# Mutating a nanobody against a carrier domain

A lone arginine supplies the only positive charge at this site on a carrier domain-containing protein. The rest is mostly loop, with small, nonpolar and acidic side chains, plus a short stretch of helix.

Target sequence: MAELTIQDLIDIFNRSNGDQDPVEPTGDPSDVTFAALGFDSLTTLNAVRRIERKHGVELGENVISEARTPRQLLDRVNAALAAA

Starting nanobody: EVQLVESGGGLVQPGGSLRLSCAASGFTGSTYLGAWFRQAPGKEREGVSGIVLSANYTYYADSVKGRFTISSDNAKNTVYLQMNSLRPEDTAVYYCARAVSPDANIRRPEHYDYWGKGTLVTVSS

Here is the predicted structure of the unmutated complex.
Amino acid sequence: MAELTIQDLIDIFNRSNGDQDPVEPTGDPSDVTFAALGFDSLTTLNAVRRIERKHGVELGENVISEARTPRQLLDRVNAALAAA
Amino acid sequence: EVQLVESGGGLVQPGGSLRLSCAASGFTGSTYLGAWFRQAPGKEREGVSGIVLSANYTYYADSVKGRFTISSDNAKNTVYLQMNSLRPEDTAVYYCARAVSPDANIRRPEHYDYWGKGTLVTVSS
């Protein structure tokens, strides 16, 4: 199974963003918070749940507060995939 | 005391350019976002551009993409807006703003903690 990328996460978040316009980063989003990119907390929760279901992993109850940037979330997801 | 002071506004012909500056002083810590908003007479305040001060991420409203460039000089604690190819519809009072929280949404004015008093830009023949 290929590891996820930063762009994969942005795509998942955009699919979890309801009917809102997609976020199209103009630079490297890796260390920008999801909030600053324009994703609200509901979108973030939905995206995290989508990742957990698709990949069969658990990211923890505190993932939203601890993984606030794409890089932080990606590291946590890839670590969970490696442990599975 | 925290202050944001805009400068660089004025009267300019269509097709002209202006560079706005927003000097910040009195902050005891760092801020996360810098942004420019504008308000034309009879209209609601709207976002123009934003920047994540610690990263290479910028945001532009569709109406200004390709014409305006936001930048920062962190050593001078100043955010700039270079406005090129100006049009009459760009006429407005331009406000700079700063947000402290990394949880602030770059597009939402209610998430910004500090605001300047504004500088008038008039684009007219």

Every structure and every effect on binding described here came from computer prediction, with nothing measured. Residues are numbered sequentially along each chain, with no antibody numbering scheme. Each variant was made from, and compared with, the best design so far, called the reference. Mutations are always in the nanobody, whose binding loops are CDR1, CDR2 and CDR3.

## Threonine 31 to valine

Thr31, in CDR1, had no steady contact with the target. With valine in the sequence, predicted affinity was about unchanged. Valine made no lasting contact either, so the reference stayed.

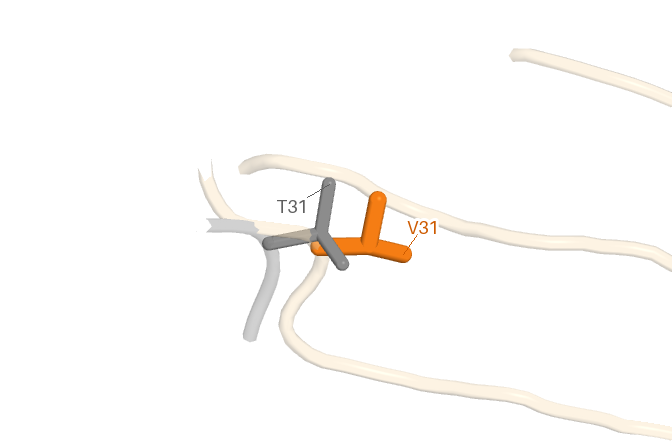
Threonine 31 to valine, with the old side chain gray and the new one orange; target residues, blue in these close-ups, are too distant to appear. Throughout, dashed lines are the polar contacts of just the one model drawn; some don't hold up in repeat predictions, and the text doesn't count them.

## Leucine 33 to glycine

Leu33, in CDR1, only grazed the target's Ala36. As I read the prediction, glycine was a loss for binding. The variant had no reliable docked arrangement and was dropped. Leucine may have supported its own loop, which glycine would leave more flexible.

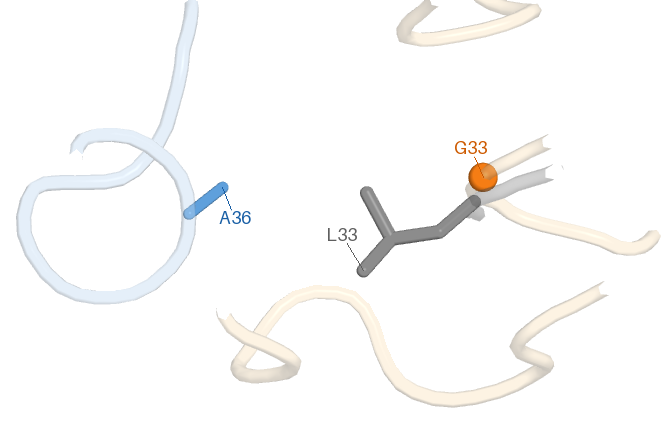
Leucine 33 to glycine, beside target Ala36.

## Tyrosine 32 to tryptophan and leucine 33 to phenylalanine

Tyr32, in CDR1, lay against the target's Thr33 and hydrogen-bonded to its backbone, while the nanobody's Leu33 brushed target Ala36. The pair of mutations seemed to hurt predicted binding. The nanobody could not be placed confidently. Larger rings may have crowded this corner, but neither could be blamed individually.

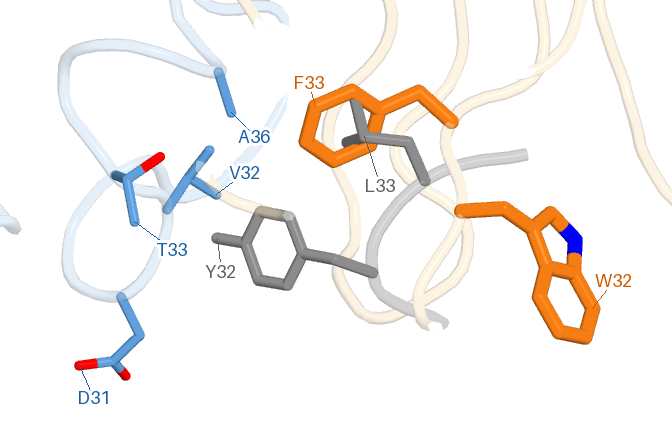
Tyrosine 32 to tryptophan and leucine 33 to phenylalanine, near target Asp31, Val32, Thr33 and Ala36.

## Glycine 29 to valine

Gly29, also in CDR1, had no lasting contact with the target. Here valine kept modelled binding roughly steady. It too stayed clear of the interface, and was not adopted.

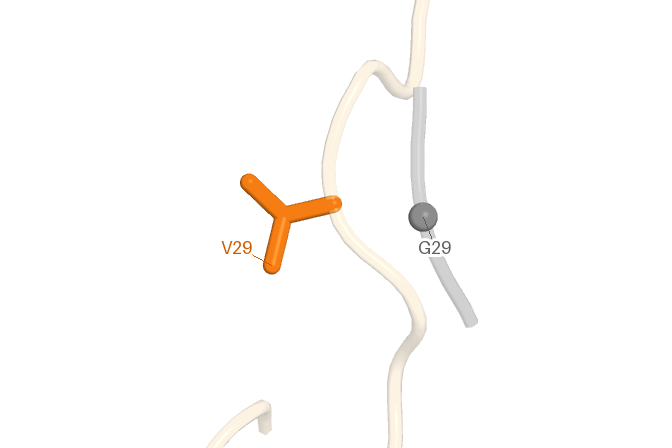
Glycine 29 to valine, with no target residue near enough to draw.

## Tyrosine 32 to phenylalanine

This mutation removed only the hydroxyl from Tyr32, the residue packed on and hydrogen-bonded to target Thr33. Once phenylalanine was in place, expected affinity was lower. No dependable binding geometry emerged, suggesting that the hydroxyl helped seat the ring against the target loop.

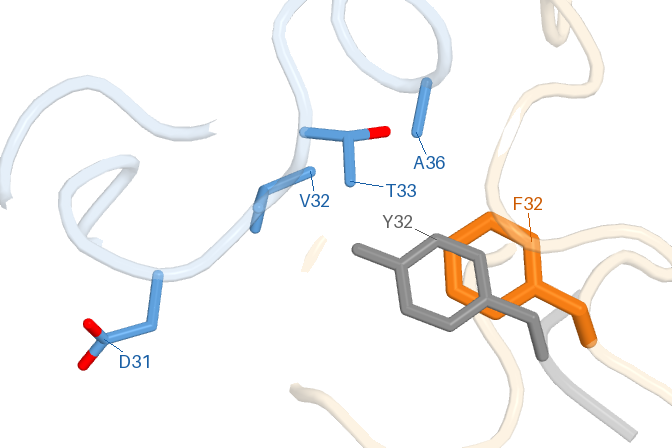
Tyrosine 32 to phenylalanine, facing target Asp31, Val32, Thr33 and Ala36.

## Tyrosine 57 to phenylalanine and threonine 58 to valine

In CDR2, Tyr57 rested on the target's Pro25, Val32 and Leu37. Thr58 hydrogen-bonded to target Thr26, partly through its own backbone. I took the pair to be a non-event for predicted binding, and the reference stood.

Phe57 packed on target Val23, Pro25 and Leu37, while Val58 kept the backbone bond and leaned on Thr26. Elsewhere, the nanobody's Arg107 reached target Gly38 and Tyr32 lost its bond to the Thr33 backbone. Added nonpolar packing may have offset the lost hydrogen bonding.

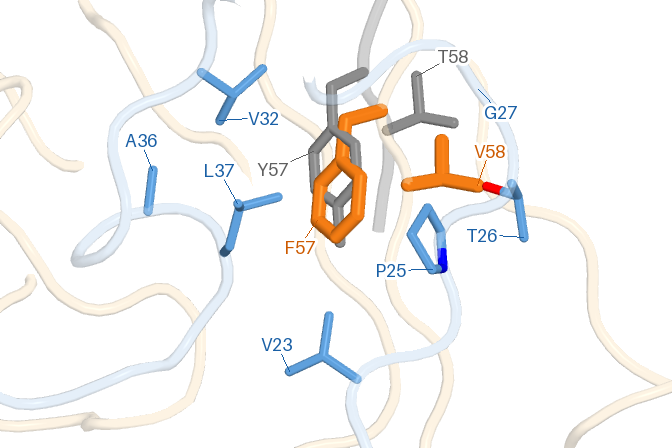
Tyrosine 57 to phenylalanine and threonine 58 to valine, among target residues including Val23, Pro25, Thr26 and Leu37.

## Asparagine 105 to methionine

Asn105, in CDR3, sat against the target's Gly38. Methionine seemed not to matter for computed binding. It packed on target Asp40 instead, and the nanobody's Ala104 lost its backbone bond to target Ala36. This apparently even trade was not kept.

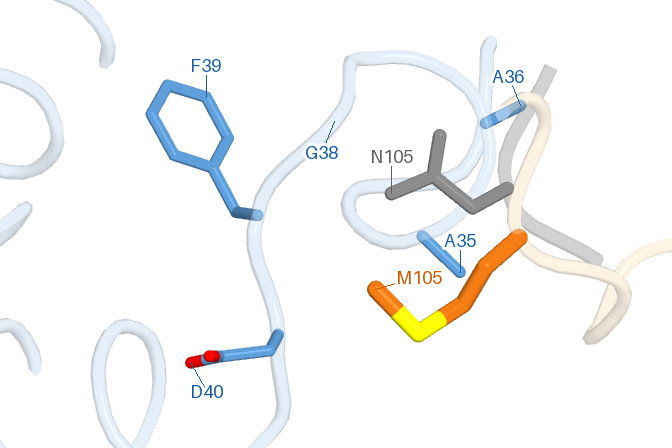
Asparagine 105 to methionine, near target Ala36, Gly38 and Asp40.

## Proline 102 to leucine

Pro102, in CDR3, hydrogen-bonded through its backbone to target Thr33. Here leucine raised predicted binding, and the variant became the reference. Leu102 kept the same bond, so its contacts did not explain the gain. Releasing proline's backbone constraint may have let the loop settle better.

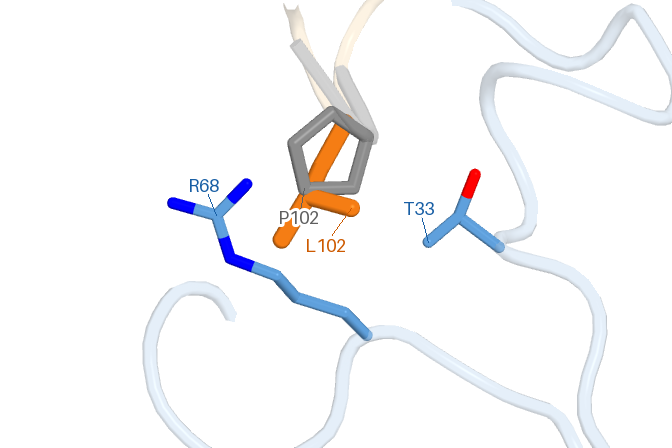
Proline 102 to leucine, with target Thr33 and Arg68.

## Tyrosine 32 to arginine

In the new reference, Tyr32 hydrogen-bonded to both the backbone and side chain of target Thr33, and packed on Thr33 and Ala36. With arginine there, predicted affinity was far lower.

Arg32 held no steady contact. The nanobody's Val52, Tyr57 and Ile106 lost contacts with target Val32, Gly27 and Ala36, respectively. Thr58 and Asn105 gained some, but Asp62 came near the target's like-charged Asp21. A flexible, charged chain probably could not replace the flat ring, and the interface shifted.

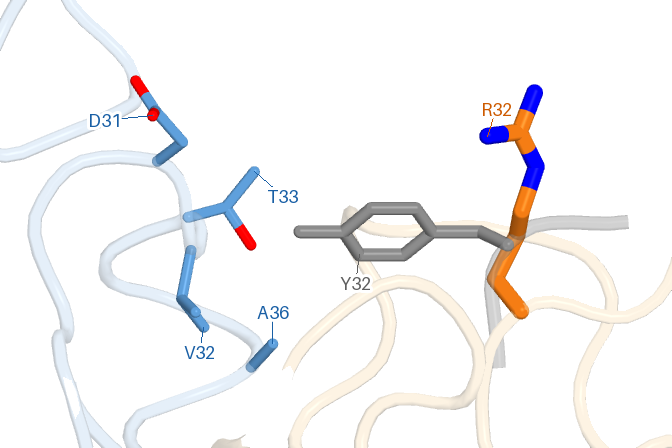
Tyrosine 32 to arginine, opposite target Asp31, Val32, Thr33 and Ala36.

## Arginine 107 to lysine

Arg107, in CDR3, hydrogen-bonded to the backbone of target Leu37. To my eye, lysine made little difference to modelled binding. It lost that bond, while the nanobody's Leu102 gained packing on target Arg68. The bond appeared dispensable, and the reference remained.

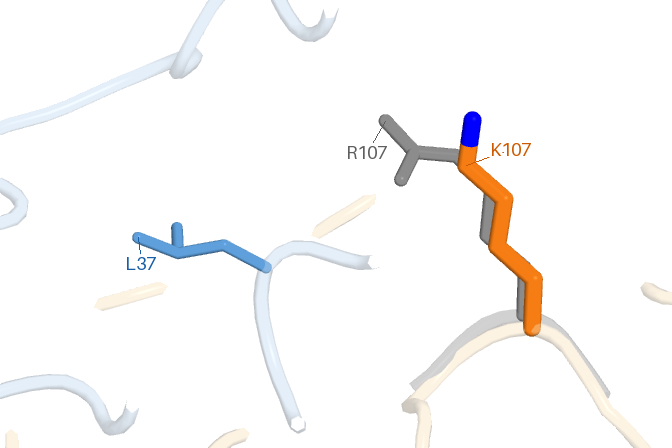
Arginine 107 to lysine, beside target Leu37.

## Isoleucine 106 to leucine

Ile106, in CDR3, packed on the target's helical Ala36 and shared a backbone-to-backbone hydrogen bond with it. Leucine seemed to help predicted binding and joined Leu102 in the reference. The contacts were unchanged, leaving the cause uncertain. Leucine branches farther from the backbone, which may have allowed a more comfortable fit.

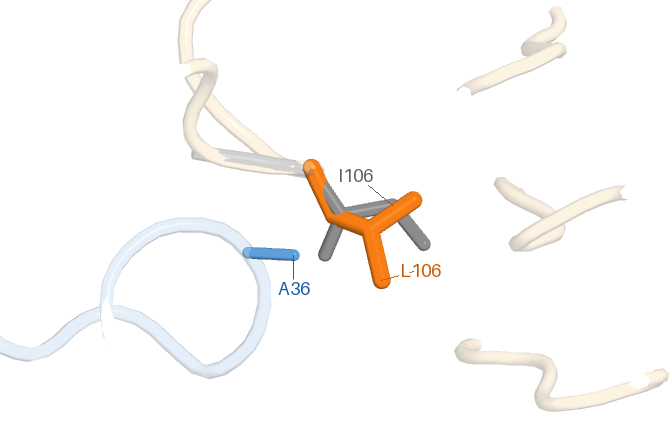
Isoleucine 106 to leucine, against target Ala36.

## Tyrosine 59 to histidine and alanine 104 to valine

Tyr59, in CDR2, skimmed target Thr26, while Ala104, in CDR3, bonded backbone to backbone with target Ala36. Here the two mutations lowered computed binding sharply. No trustworthy complex resulted. Valine may have been too bulky so near the helix, although this variant could not separate its effect from histidine's.

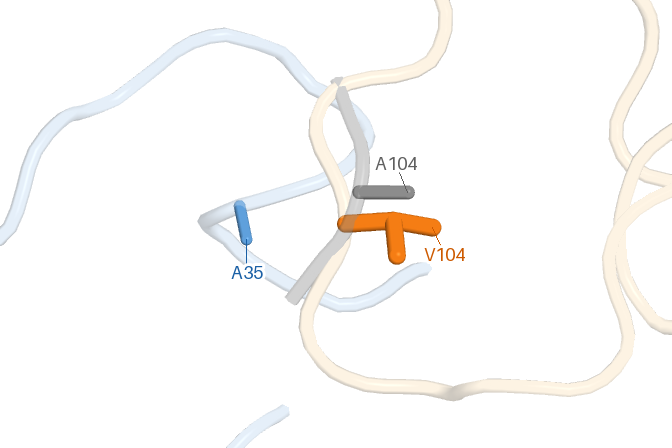
Alanine 104 to valine, next to target Ala35.

## Tyrosine 57 to lysine

Tyr57 now spread across the target's Pro25, Gly27, Asp28, Pro29, Val32 and Leu37, and hydrogen-bonded to the Thr26 backbone. Once lysine replaced it, expected affinity was much lower. The nanobody's placement became uncertain. Despite the nearby aspartate, this largely nonpolar patch probably needed a broad ring, which the earlier phenylalanine had preserved.

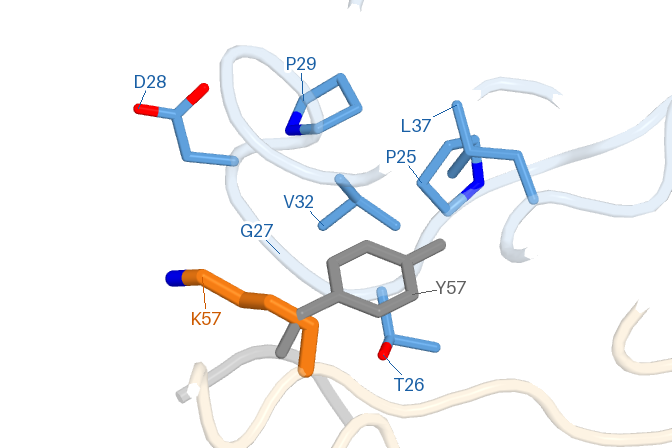
Tyrosine 57 to lysine, amid target Pro25 through Pro29, Val32 and Leu37.

## Tyrosine 59 to threonine

Tyr59 had only a glancing contact with target Thr26. I saw threonine as neutral for predicted binding, and it was not carried forward. It touched Thr26 just as lightly, so the ring seemed unnecessary. That pointed suspicion toward Val104 in the earlier pair, without clearing histidine.

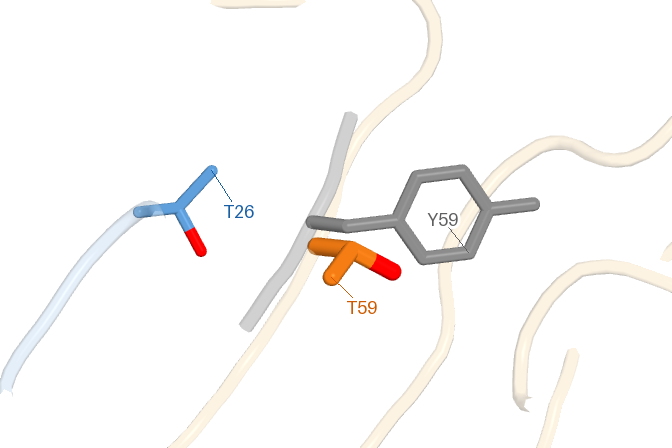
Tyrosine 59 to threonine, near target Thr26.

## Tyrosine 32 to methionine and tyrosine 57 to arginine

Tyr32 engaged target Thr33 and Ala36, while Tyr57 covered the loop from Pro25 to Pro29, along with Val32 and Leu37. Replacing both appeared to hurt modelled binding badly. No convincing docking was found. Their shares could not be separated, but the result fitted a need for rings at both positions.

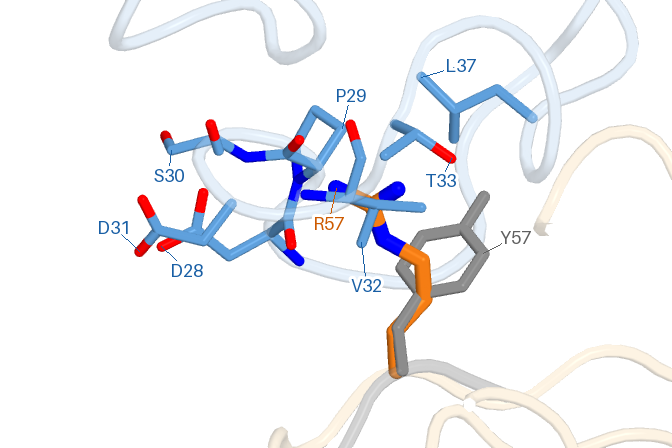
Tyrosine 57 to arginine, laid onto the earlier design's pose, with target Asp28 through Thr33 and Leu37.

## Alanine 55 to asparagine and threonine 58 to asparagine

Ala55, in CDR2, lightly touched target Asp31 and Val32, and Thr58 bonded through its backbone to target Thr26. Here the pair raised predicted binding, and both entered the reference.

Asn55 hydrogen-bonded to the Asp31 backbone, and Asn58 preserved the bond to Thr26, while Tyr57 gave up packing on Pro25 and Pro29. An amide suits exposed loop backbone, so the new bond was a plausible cause, but neither mutation was tested alone.

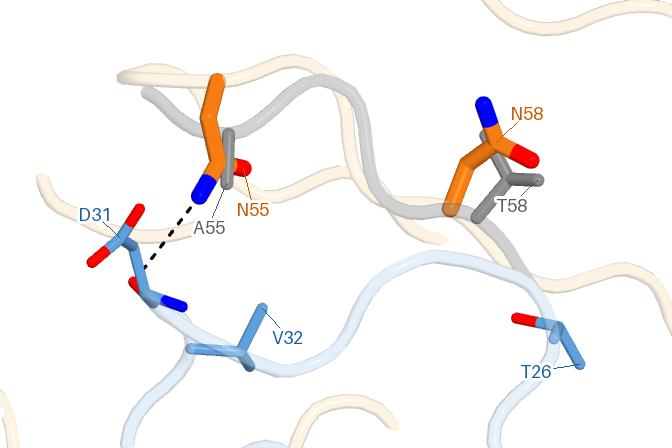
Alanine 55 to asparagine and threonine 58 to asparagine, with target Thr26, Asp31 and Val32.

## Tyrosine 32 to serine

Tyr32 still hydrogen-bonded to target Thr33 and packed on Thr33 and Ala36. With serine in the sequence, predicted affinity fell steeply. Ser32 made no lasting contact, Tyr57 lost a bond to target Thr26, and Leu102 lost its packing on Thr33. A hydroxyl apparently needed the ring's reach and bulk to be useful here.

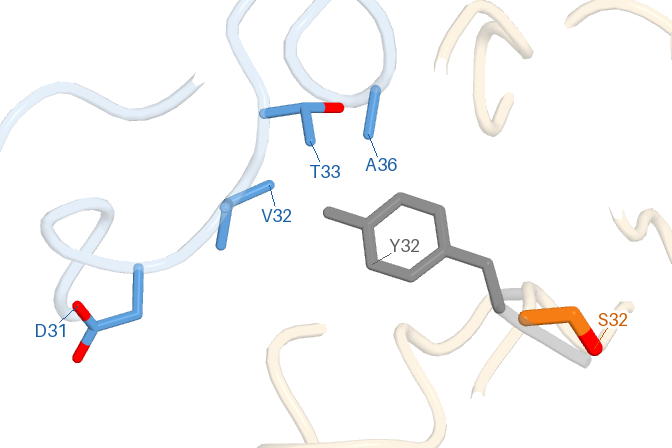
Tyrosine 32 to serine, across from target Asp31, Val32, Thr33 and Ala36.

## Alanine 104 to isoleucine

Ala104 shared a backbone hydrogen bond with target Ala36. By my reading, isoleucine was a large loss for computed binding. The variant could not be docked with confidence. Together with the valine-containing pair, this suggested too little room for a branched side chain beside the helix.

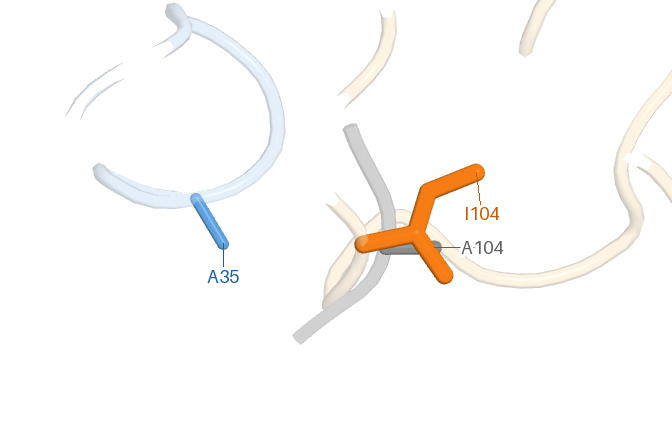
Alanine 104 to isoleucine, next to target Ala35.

## The final design

The best design combined proline 102 to leucine, isoleucine 106 to leucine, alanine 55 to asparagine and threonine 58 to asparagine. Its predicted binding was far better than the starting nanobody's, and its interface was modelled confidently.

Final sequence: EVQLVESGGGLVQPGGSLRLSCAASGFTGSTYLGAWFRQAPGKEREGVSGIVLSNNYNYYADSVKGRFTISSDNAKNTVYLQMNSLRPEDTAVYYCARAVSLDANLRRPEHYDYWGKGTLVTVSS

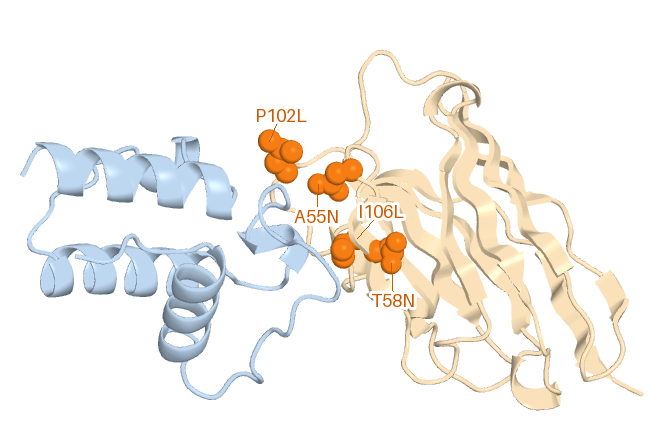
The final complex, with the target pale blue, the nanobody pale orange and side chains that differ from the start as orange spheres.

## What this target wants from a binder

The predictions favored a pair of aromatic anchors. Nanobody position 32 needed tyrosine, with both ring and hydroxyl, against target Thr33 and Ala36. Position 57 suited a ring over target Gly27, Asp28, Val32 and Leu37, with phenylalanine tolerated in one paired variant. Nearby, asparagines at 55 and 58 were favored together, bonding to target Asp31 and Thr26.

In CDR3, the models preferred leucine at 102, against target Thr33 and Arg68, and at 106, against Ala36. Small Ala104 bonded to the Ala36 backbone. Asp103 formed a salt bridge with the lone arginine, Arg68, though no variant tested its worth.

The predictions argued against replacing Tyr32, putting long, positively charged side chains at 57, adding branched bulk at 104 or stripping Leu33 to glycine. The single mutations at nanobody positions 29, 31, 59, 105 and 107 made little predicted difference.